The binder covers a strongly basic stretch of the target: helices lined with lysines, with a few greasy and aromatic side chains between them, plus some nearby loop residues. Such a surface offers two things to work with, positive charges to pair and hydrophobic patches to cover. The target is coiled-coil-helix-coiled-coil-helix domain-containing protein 7 from Calanoida, and the binder is an antibody Fv.

Target: MGKKEDACQVTAVKDPCWRERQFSMKCLDDNGYDKSMCAAHFENFKQCKAFWMNVKFARRKQGLYPLVPESEEERAQFRKKFRDTGEVPTTA
Starting Fv, VH then VL: VH: QVQLVESGGGVVQPGGSLRLSCAASGFTFESDDIHWVRQVPGKGLEWVAIIMSFFGSQYYADSVQGRFTISRDNSKKTLFLRMNSLRAEDTAVYYCAKDLSYSLFFDYWGQGTLVTVSS VL: DIQMTQSPSTLSASVGDRVTITCRASQGAYNDLAWYQQKPGKAPKLLIYKASNLESGVPSRFSGSGSGTEFTLTITSLQPEDFATYYCQQGEDWLTFGQGTKVEIK

Folding the sequences together gives this model.
């Protein structure tokens, strides 16, 4: 239990899409690697990667570092700002 | 199988303009990113530009910012690079390169098209 | 900006040799590093991504290691088709390539 949560926090620092990746992998494991059962999870993971790559380029253009925020709280603020405005954010 | 074919290279005078094309096949063009990367003959590689497949945002290397414009036509599965105000240092082989799952690593490259900027 | 410096610039070797190429990043690049092979007149070909993952179809004699600021490409038994120029590329901060290492026949 604590080992799982510790691994999640370490992974989240480096990979903003670690949860989406884990959901895709869990779906495959739960469904005998039948990819057709997991299409929605794959699409969600793809959209997550595309979003953060765009944030990375946008922040690099403005000289804002780190290029991807390291805290889950700040990342959640970026996602909310995008949901609310439809525009790729560069700040929380 | 993934294929990328560049065209539109040639000889142009300084200050001139040129448009490159990259025809893509064998993958879902609309959901993958394709970049322009260039190589000066006998020298290293330099990333040039991206247009984001998901958001349509465009980003450029500092060396070409304001002079080059990247665009895409999803119906033709074609990426474009319009190069204005060309300089001698823009002389290079221009590749289009497919991004490996939004990683900024390039798993497929075209064969390149040569752009020569000289008087 | 992360600058990538490769060493050596040129390496002479014989078929069967073990070859090691080093790439150093000016700042930490975690494992966001790729290796490419390029033969004259050809486009680069991806060999290794994320520092150590072998791309599909690449022979197992190629391997990558390292993280942070120092990365190594190793060819354990050099073959005639391996004489080429090798480039590293980081993707952690923008994208930058090393200047290349030419592997030549001795």
């Amino acid at each position: 239990m604590g080992k799982k949560e510790d691994a999640c926090q370490v992974t989240a620092v480096k990979d903003p899409c670690w949860r989406e990746r884990q959901f895709s992998m869990k779906c495959l494991d739960d469904n005998g690697y039948d990819k057709s059962m997991c299409a929605a999870h794959f699409e969600n993971f793809k959209q997550c990667k595309a979003f953060w790559m765009n944030v990375k380029f946008a922040r690099r253009k403005q000289g804002l570092y780190p290029l991807v925020p390291e805290s889950e709280e700040e990342r959640a603020q970026f996602r909310k700002k995008f949901r609310d405005t439809g525009e790729v954010p560069t700040t929380a | 199988q993934v294929q990328l074919v560049e065209s539109g290279g040639g000889v142009v005078q300084p200050g001139g303009s040129l448009r490159l094309s990259c025809a893509a096949s064998g993958f879902t063009f609309e959901s993958d990113d394709i970049h322009w990367v260039r190589q000066v003959p006998g020298k290293g590689l330099e990333w040039v530009a991206i247009i984001m497949s998901f958001f349509g945002s465009q980003y450029y290397a500092d060396s070409v910012q304001g002079r080059f414009t990247i665009s895409r036509d999803n119906s033709k599965k074609t990426l474009f690079l319009r190069m204005n105000s060309l300089r001698a240092e823009d002389t290079a082989v221009y590749y289009c390169a497919k991004d490996l799952s939004y990683s900024l690593f390039f798993d497929y490259w075209g064969q390149g098209t040569l752009v020569t900027v000289s008087s | 900006d992360i600058q990538m410096t490769q060493s050596p610039s040129t390496l002479s070797a014989s078929v069967g040799d073990r070859v090691t190429i080093t790439c150093r990043a000016s700042q930490g690049a975690y494992n966001d590093l790729a290796w490419y092979q390029q033969k004259p007149g050809k486009a680069p070909k991806l060999l290794i991504y994320k520092a150590s993952n072998l791309e599909s179809g690449v022979p197992s004699r190629f391997s990558g290691s390292g993280s942070g600021t120092e990365f190594t490409l190793t060819i354990t038994s050099l073959q005639p088709e391996d004489f080429a120029t090798y480039y590293c590329q980081q993707g952690e901060d923008w994208l930058t390539f090393g200047q290349g290492t030419k592997v030549e026949i001795k």

Everything here, poses and rankings alike, comes from structure prediction; nothing has been measured at the bench. Numbering runs sequentially along each chain.

In the starting model, VH covers the target's M53, N54 and F57 with W47, I50, M52, F55, Y59 and L104, while Y102 lies over K46, K49 and A50. VL brings D1 and D93 to the target's R60, W94 to F57 and R60, and Y30 to K14. The backbones of VL G91 and E92 hydrogen-bond to K56.

Each round tests mutations on the baseline, the best design so far. A variant that ranks higher becomes the new baseline; otherwise its mutations are dropped.

Round 1: VH S31D + VH Y102S

This pair ranks far lower than the baseline. S31, in CDR-H1, rests against the target's K46, and Y102, in CDR-H3, covers K46, K49 and A50. The variant has no reliable predicted pose, so its new contacts can't be read. Serine is much smaller than tyrosine and has no ring, so lost coverage at 102 is a plausible reason, though the two changes aren't separated.

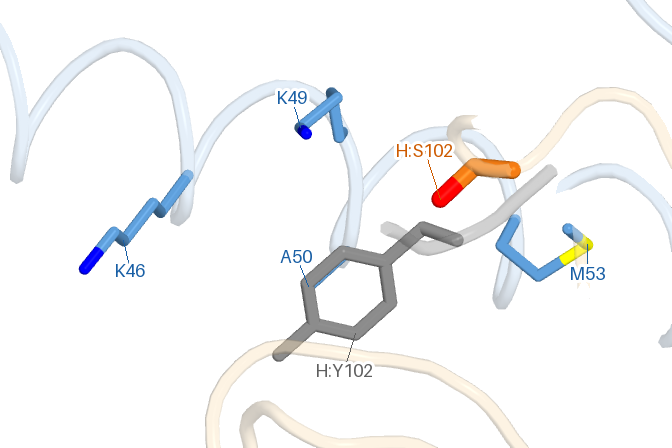
VH Y102S, with the old side chain in gray, the new one in orange and the target's K46, K49, A50 and M53 in blue. Here and below, any dashes link polar atoms that lie close in one sampled model; the text goes by what most predictions agree on, which may be fewer bonds.

Round 2: VH M52Y + VL W94Y

The double mutant ranks far lower. M52 sits in CDR-H2 against the target's M53, N54 and F57; W94, in CDR-L3, covers F57 and R60. Both replacements are aromatic, but the model no longer places the binder with confidence. Tyrosine is more polar than either original, which may suit the greasy ground around F57 less well. Which mutation matters more is unknown.

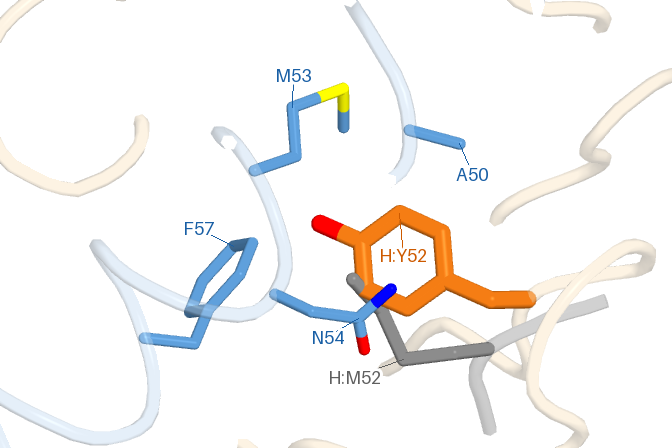
VH M52Y beside the target's A50, M53, N54 and F57.

Round 3: VH S53P + VH Y102F

Again the variant ranks far lower. S53, in CDR-H2, has no steady contact with the target, whereas Y102 covers K46, K49 and A50. Y102F keeps the ring and removes only the hydroxyl, so loss of that polar group could matter, but proline can also reshape a loop. With no dependable pose, the contacts can't decide between them.

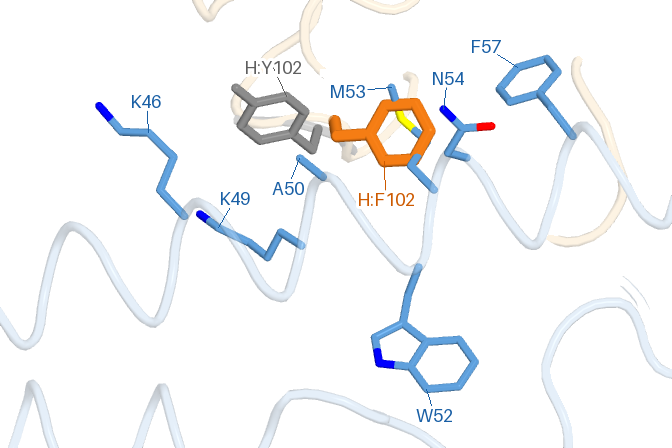
VH Y102F laid onto the earlier design's pose, with the target's K46, K49, A50, W52, M53, N54 and F57.

Round 4: VH Y59I + VL W94D

This one ranks far lower too. Y59, in CDR-H2, hydrogen-bonds to the target's N54 and lies along F57, A58 and K61. Isoleucine is greasy but can't make a side-chain hydrogen bond. At VL 94, aspartate could in principle attract R60, yet it gives up the broad ring that also covers F57. Either loss could contribute to the uncertain pose.

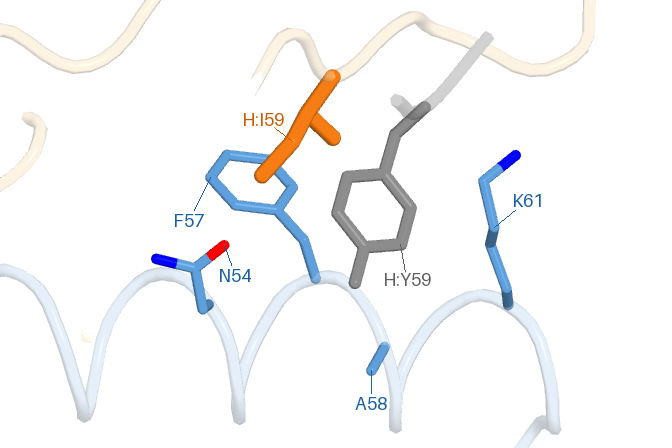
VH Y59I with the target's N54, F57, A58 and K61.

Round 5: VH S57Y + VH S101W

The pair ranks far lower than the baseline. S57, in CDR-H2, hydrogen-bonds to the target's N54, and S101, in CDR-H3, only grazes K49. Both small serines become large aromatics, and the predicted placement becomes unreliable. Crowding is a reasonable suspicion, but the model doesn't show which bulky residue is responsible.

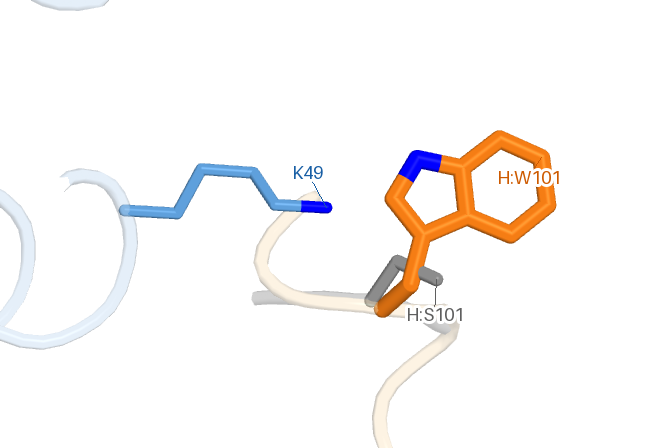
VH S101W laid onto the earlier design's pose, near the target's K49.

Round 6: VL E92D + VL D93L

Here too the variant ranks far lower. Both residues are in CDR-L3. E92 offers a backbone hydrogen bond to the target's K56, while D93 forms a salt bridge with R60, hydrogen-bonds to Y65 and touches L67. E92D keeps the negative charge; D93L removes one, along with the means to pair with R60. That makes D93L the likelier problem, but the pose is too uncertain to confirm it.

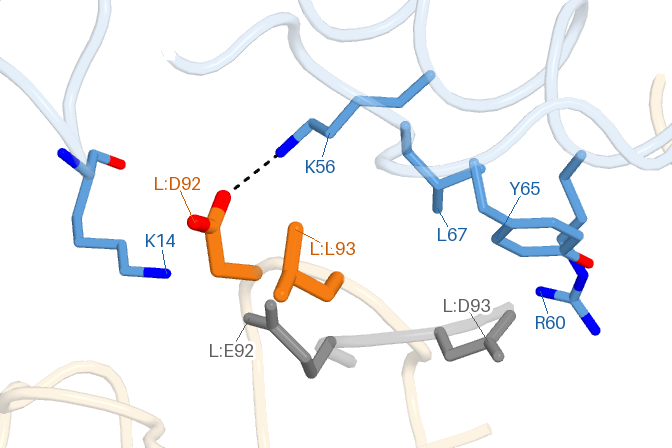
VL E92D and D93L with the target's K14, K56, R60, Y65 and L67.

Round 7: VH M52F + VH S101D

This pair ranks higher and becomes the baseline. In CDR-H2, F52 keeps M52's contacts with the target's M53, N54 and F57. In CDR-H3, D101 turns a glancing touch on K49 into a salt bridge. Pairing an acid with a lysine is the clearest gain, although the ring at 52 may help as well. Elsewhere, VH F55 gains A50 and VL D93 loses L67.

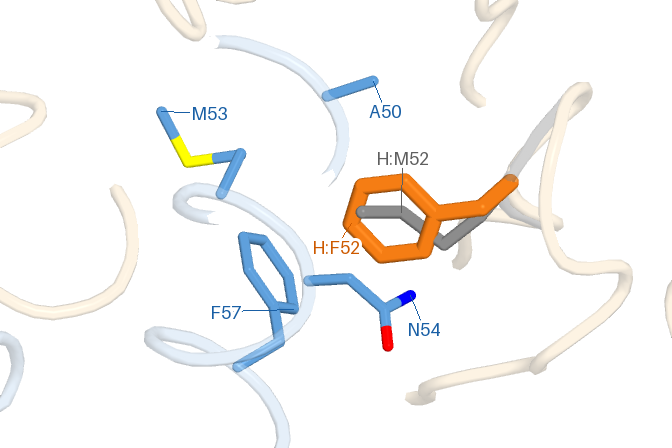
VH M52F against the target's A50, M53, N54 and F57.

Round 8: VH D33A + VH L104G

The double mutant ranks higher, so A33 and G104 join F52 and D101 in the baseline. D33, in CDR-H1, has no steady target contact before or after. L104, in CDR-H3, covers M53 and F57, and glycine keeps only a faint touch on M53. Other VH residues gain: D32 forms a salt bridge with K46, while I50 and Y102 both reach M53. F52 loses F57. Smaller side chains may let the neighbors settle differently, but neither mutation can be credited alone.

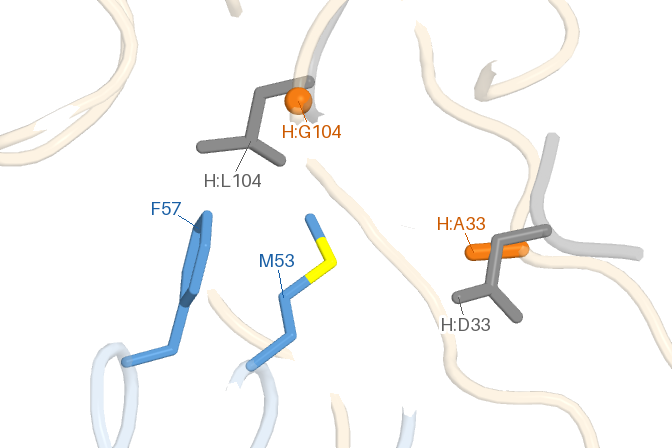
VH D33A and L104G, with the target's M53 and F57.

Round 9: VH Y59N + VL G91W

This variant ranks lower than the baseline. At VH 59, asparagine loses the hydrogen bond to the target's N54 and the contact with A58, keeping F57 and hydrogen-bonding to K61. In CDR-L3, W91 retains the backbone bond to K56 and adds contacts with M53, K56 and F57. More contact at 91 therefore doesn't bring a better rank. The smaller side chain at 59 may cost coverage, but shifts elsewhere, including F55 losing N54 and V88, blur the cause.

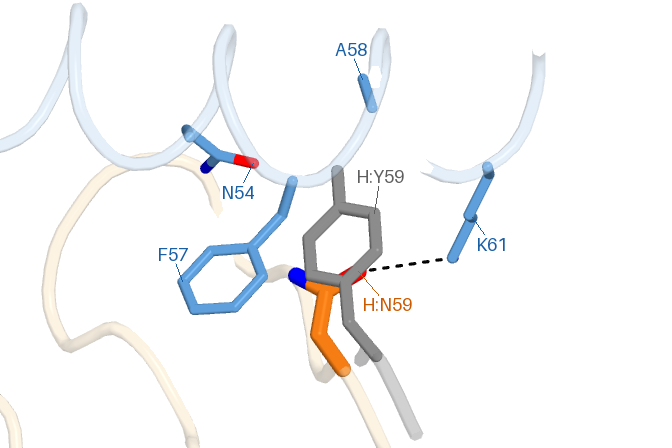
VH Y59N near the target's N54, F57, A58 and K61.

Round 10: VH F55G + VH S103T + VL A29I

The triple mutant ranks higher, and G55, T103 and I29 enter the baseline. F55, in CDR-H2, touches the target's N54, F82 and V88; glycine gives all that up. T103, in CDR-H3, barely meets M53, and I29, in CDR-L1, has no steady target contact. VL D1 gains a salt bridge with R60, while VH I50 loses M53 and F54 loses Q47. The contacts don't clearly explain the gain. Still, the large aromatic at 55 looks dispensable in this combination.

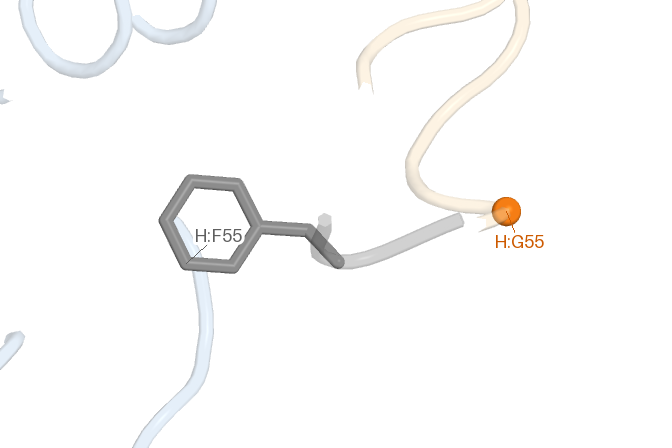
VH F55G, with the old binder laid onto the new pose and no target residue close enough to be drawn.

Round 11: VH I50D + VH Y102L

This pair ranks far lower. I50, in CDR-H2, sits on the target's F57, and Y102 now spans K46, K49, A50 and M53. Aspartate puts a charge against a greasy ring, a poor match, and leucine is greasy but lacks tyrosine's ring and hydroxyl. The model loses its confident placement, and the two effects can't be separated.

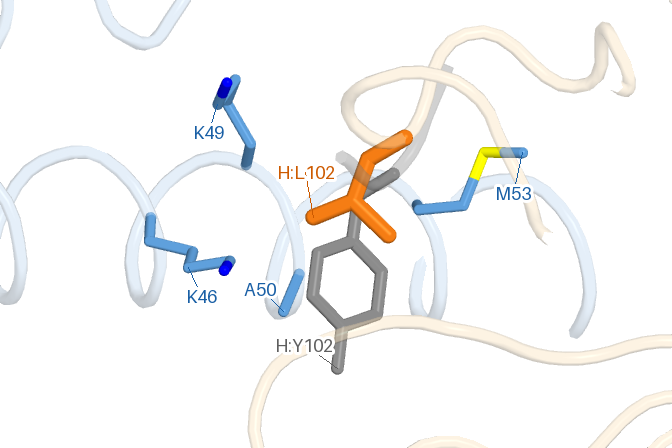
VH Y102L with the target's K46, K49, A50 and M53.

Round 12: VH D32Y + VL G91D

The variant ranks lower. In CDR-H1, Y32 replaces a salt bridge to the target's K46 with a hydrogen bond and side-chain contact. In CDR-L3, D91 keeps the backbone bond to K56, adds one to R60 and forms a salt bridge with R60. VL W94 loses K61. Giving up the negative charge at 32 may hurt, but the extra acid at 91 doesn't rescue the design, and the contacts alone don't settle why.

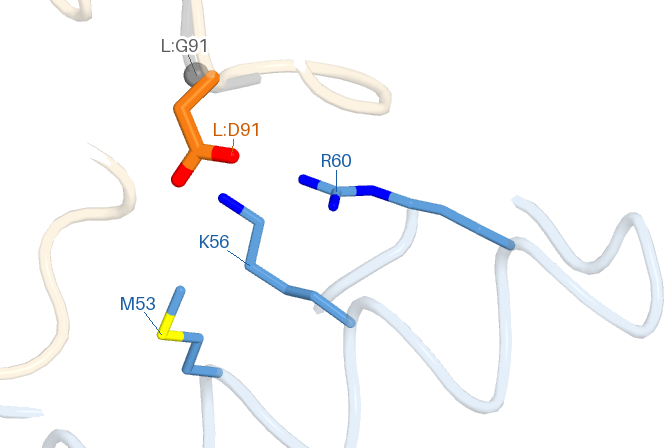
VL G91D near the target's M53, K56 and R60.

Round 13: VH G56N + VL N31D

This double mutant ranks level with the baseline. G56, in CDR-H2, has no steady target contact, and neither does N56. N31, in CDR-L1, barely meets the target's K14; as aspartate it makes no steady contact at all. With so little changed at the interface, a flat result is unsurprising.

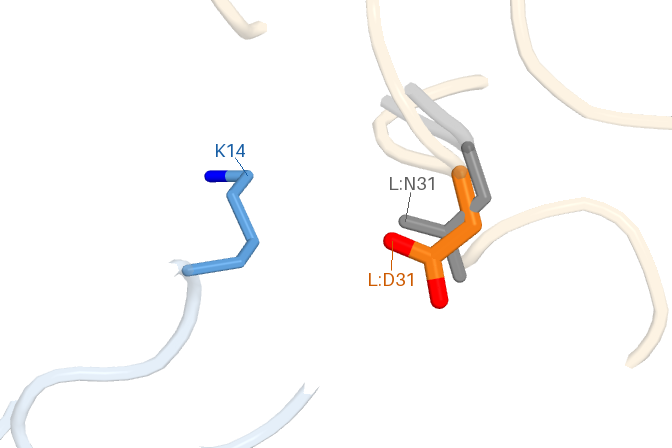
VL N31D and the target's K14.

Round 14: VL N31D + VL E55Q

The pair ranks about the same as the baseline. This time D31 does form a salt bridge with the target's K14, while position 55, in CDR-L2, stays clear of the target either way. The added bridge brings no visible benefit, perhaps because K14 already has acidic partners in VL D32 and E92.

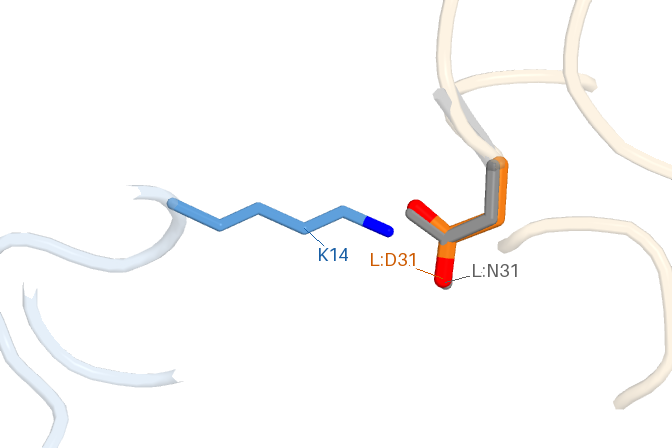
VL N31D, here paired with E55Q, beside the target's K14.

Round 15: VH D32H + VH G56N + VH Q58K

The triple mutant ranks on a par with the baseline. H32 only grazes the target's K46, so the salt bridge from D32 is gone. N56 and K58, both in CDR-H2, make no steady contact. The bridge to K46 therefore seems helpful at most, not essential, unless one of the other changes offsets its loss.

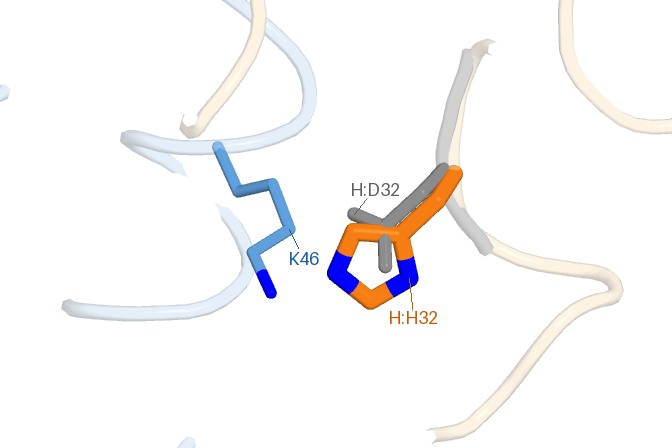
VH D32H next to the target's K46.

Round 16: VH S53P + VL N31D

This variant ranks level with the baseline. P53 makes no steady contact with the target, just like S53, and D31 doesn't hold K14 here. Proline at 53 is thus tolerated in this background, which shifts suspicion for round 3 toward Y102F, though that round used an earlier baseline.

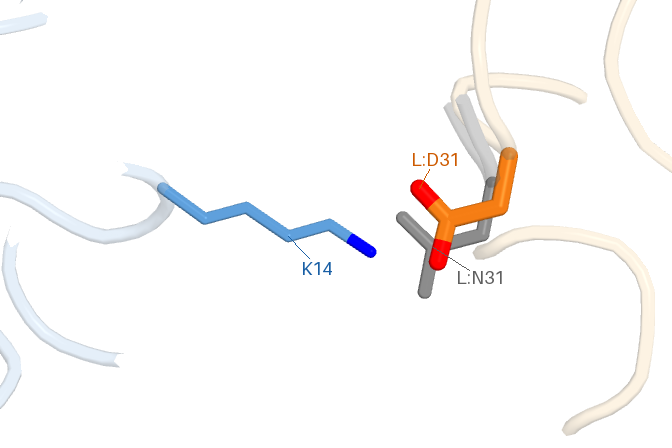
VL N31D, here paired with VH S53P, and the target's K14.

Round 17: VL N31D + VL E92D

The pair ranks about even with the baseline. E92 now bridges to the target's K14; the shorter D92 loses that and only brushes K56 and L67. Meanwhile D31 picks up a salt bridge with K14. One acid appears to stand in for the other, which fits the flat result.

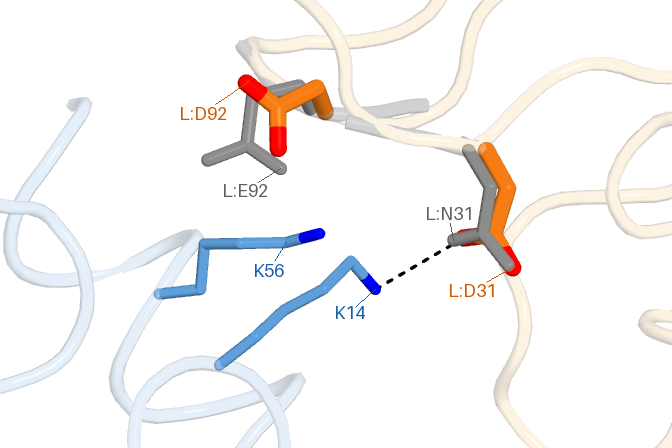
VL N31D and E92D with the target's K14 and K56.

Round 18: VL Y30Q + VL N31E + VL D93A

The triple mutant ranks lower. Q30 barely touches the target's K14, where Y30 lay against it, and E31 finds no steady contact. A93 loses both the salt bridge with R60 and the hydrogen bond to Y65, keeping a faint touch on L67. Loss of charge at 93 is a likely contributor, but Y30Q may share the blame.

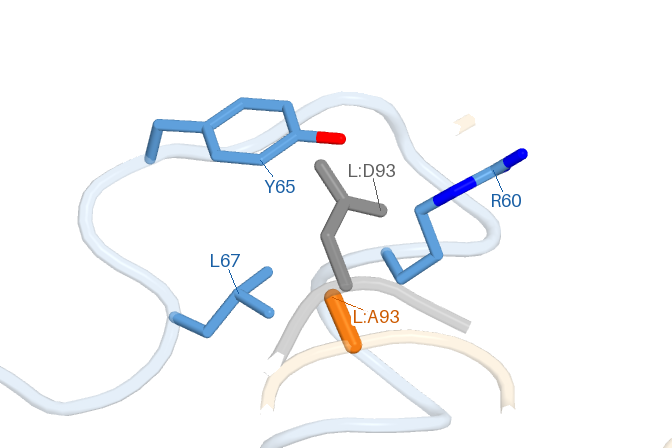
VL D93A near the target's R60, Y65 and L67.

Where it ends up

The best design is the baseline set in round 10, carrying VH D33A, M52F, F55G, S101D, S103T and L104G plus VL A29I. It ranks far higher than the start, with a confident predicted interface.

Final Fv, VH then VL: VH: QVQLVESGGGVVQPGGSLRLSCAASGFTFESDAIHWVRQVPGKGLEWVAIIFSFGGSQYYADSVQGRFTISRDNSKKTLFLRMNSLRAEDTAVYYCAKDLDYTGFFDYWGQGTLVTVSS VL: DIQMTQSPSTLSASVGDRVTITCRASQGIYNDLAWYQQKPGKAPKLLIYKASNLESGVPSRFSGSGSGTEFTLTITSLQPEDFATYYCQQGEDWLTFGQGTKVEIK

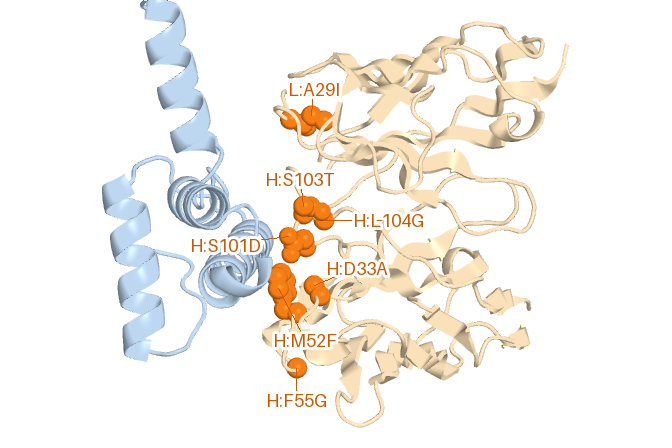
The whole final complex, with the target in pale blue, the binder in pale orange and the side chains that differ from the start as orange spheres.

What this target wants from a binder

The predictions favor a greasy, aromatic center with acids around it. For the center, keep VH I50 and VL W94 over the target's F57, an aromatic such as F52 on M53 and N54, and Y59 across N54, F57, A58 and K61. Y102 looks especially demanding: serine, phenylalanine and leucine all rank far lower there, though always alongside another mutation.

Around that center, place acids where they meet basic residues: VH D101 at K49 and VL D93 at R60. Acids near K14 look interchangeable, and adding another brings no gain. VH D32 pairs with K46, but histidine there ranks level in combination.

Avoid charge against F57, large aromatics at VH 57 and 101, and replacements for VL G91, since both tryptophan and aspartate there come with lower ranks. These cautions rest on combined mutations, so they are leanings, not rules. Finally, don't just count contacts: glycine at VH 55 and 104 gives some up, yet appears in variants that rank higher.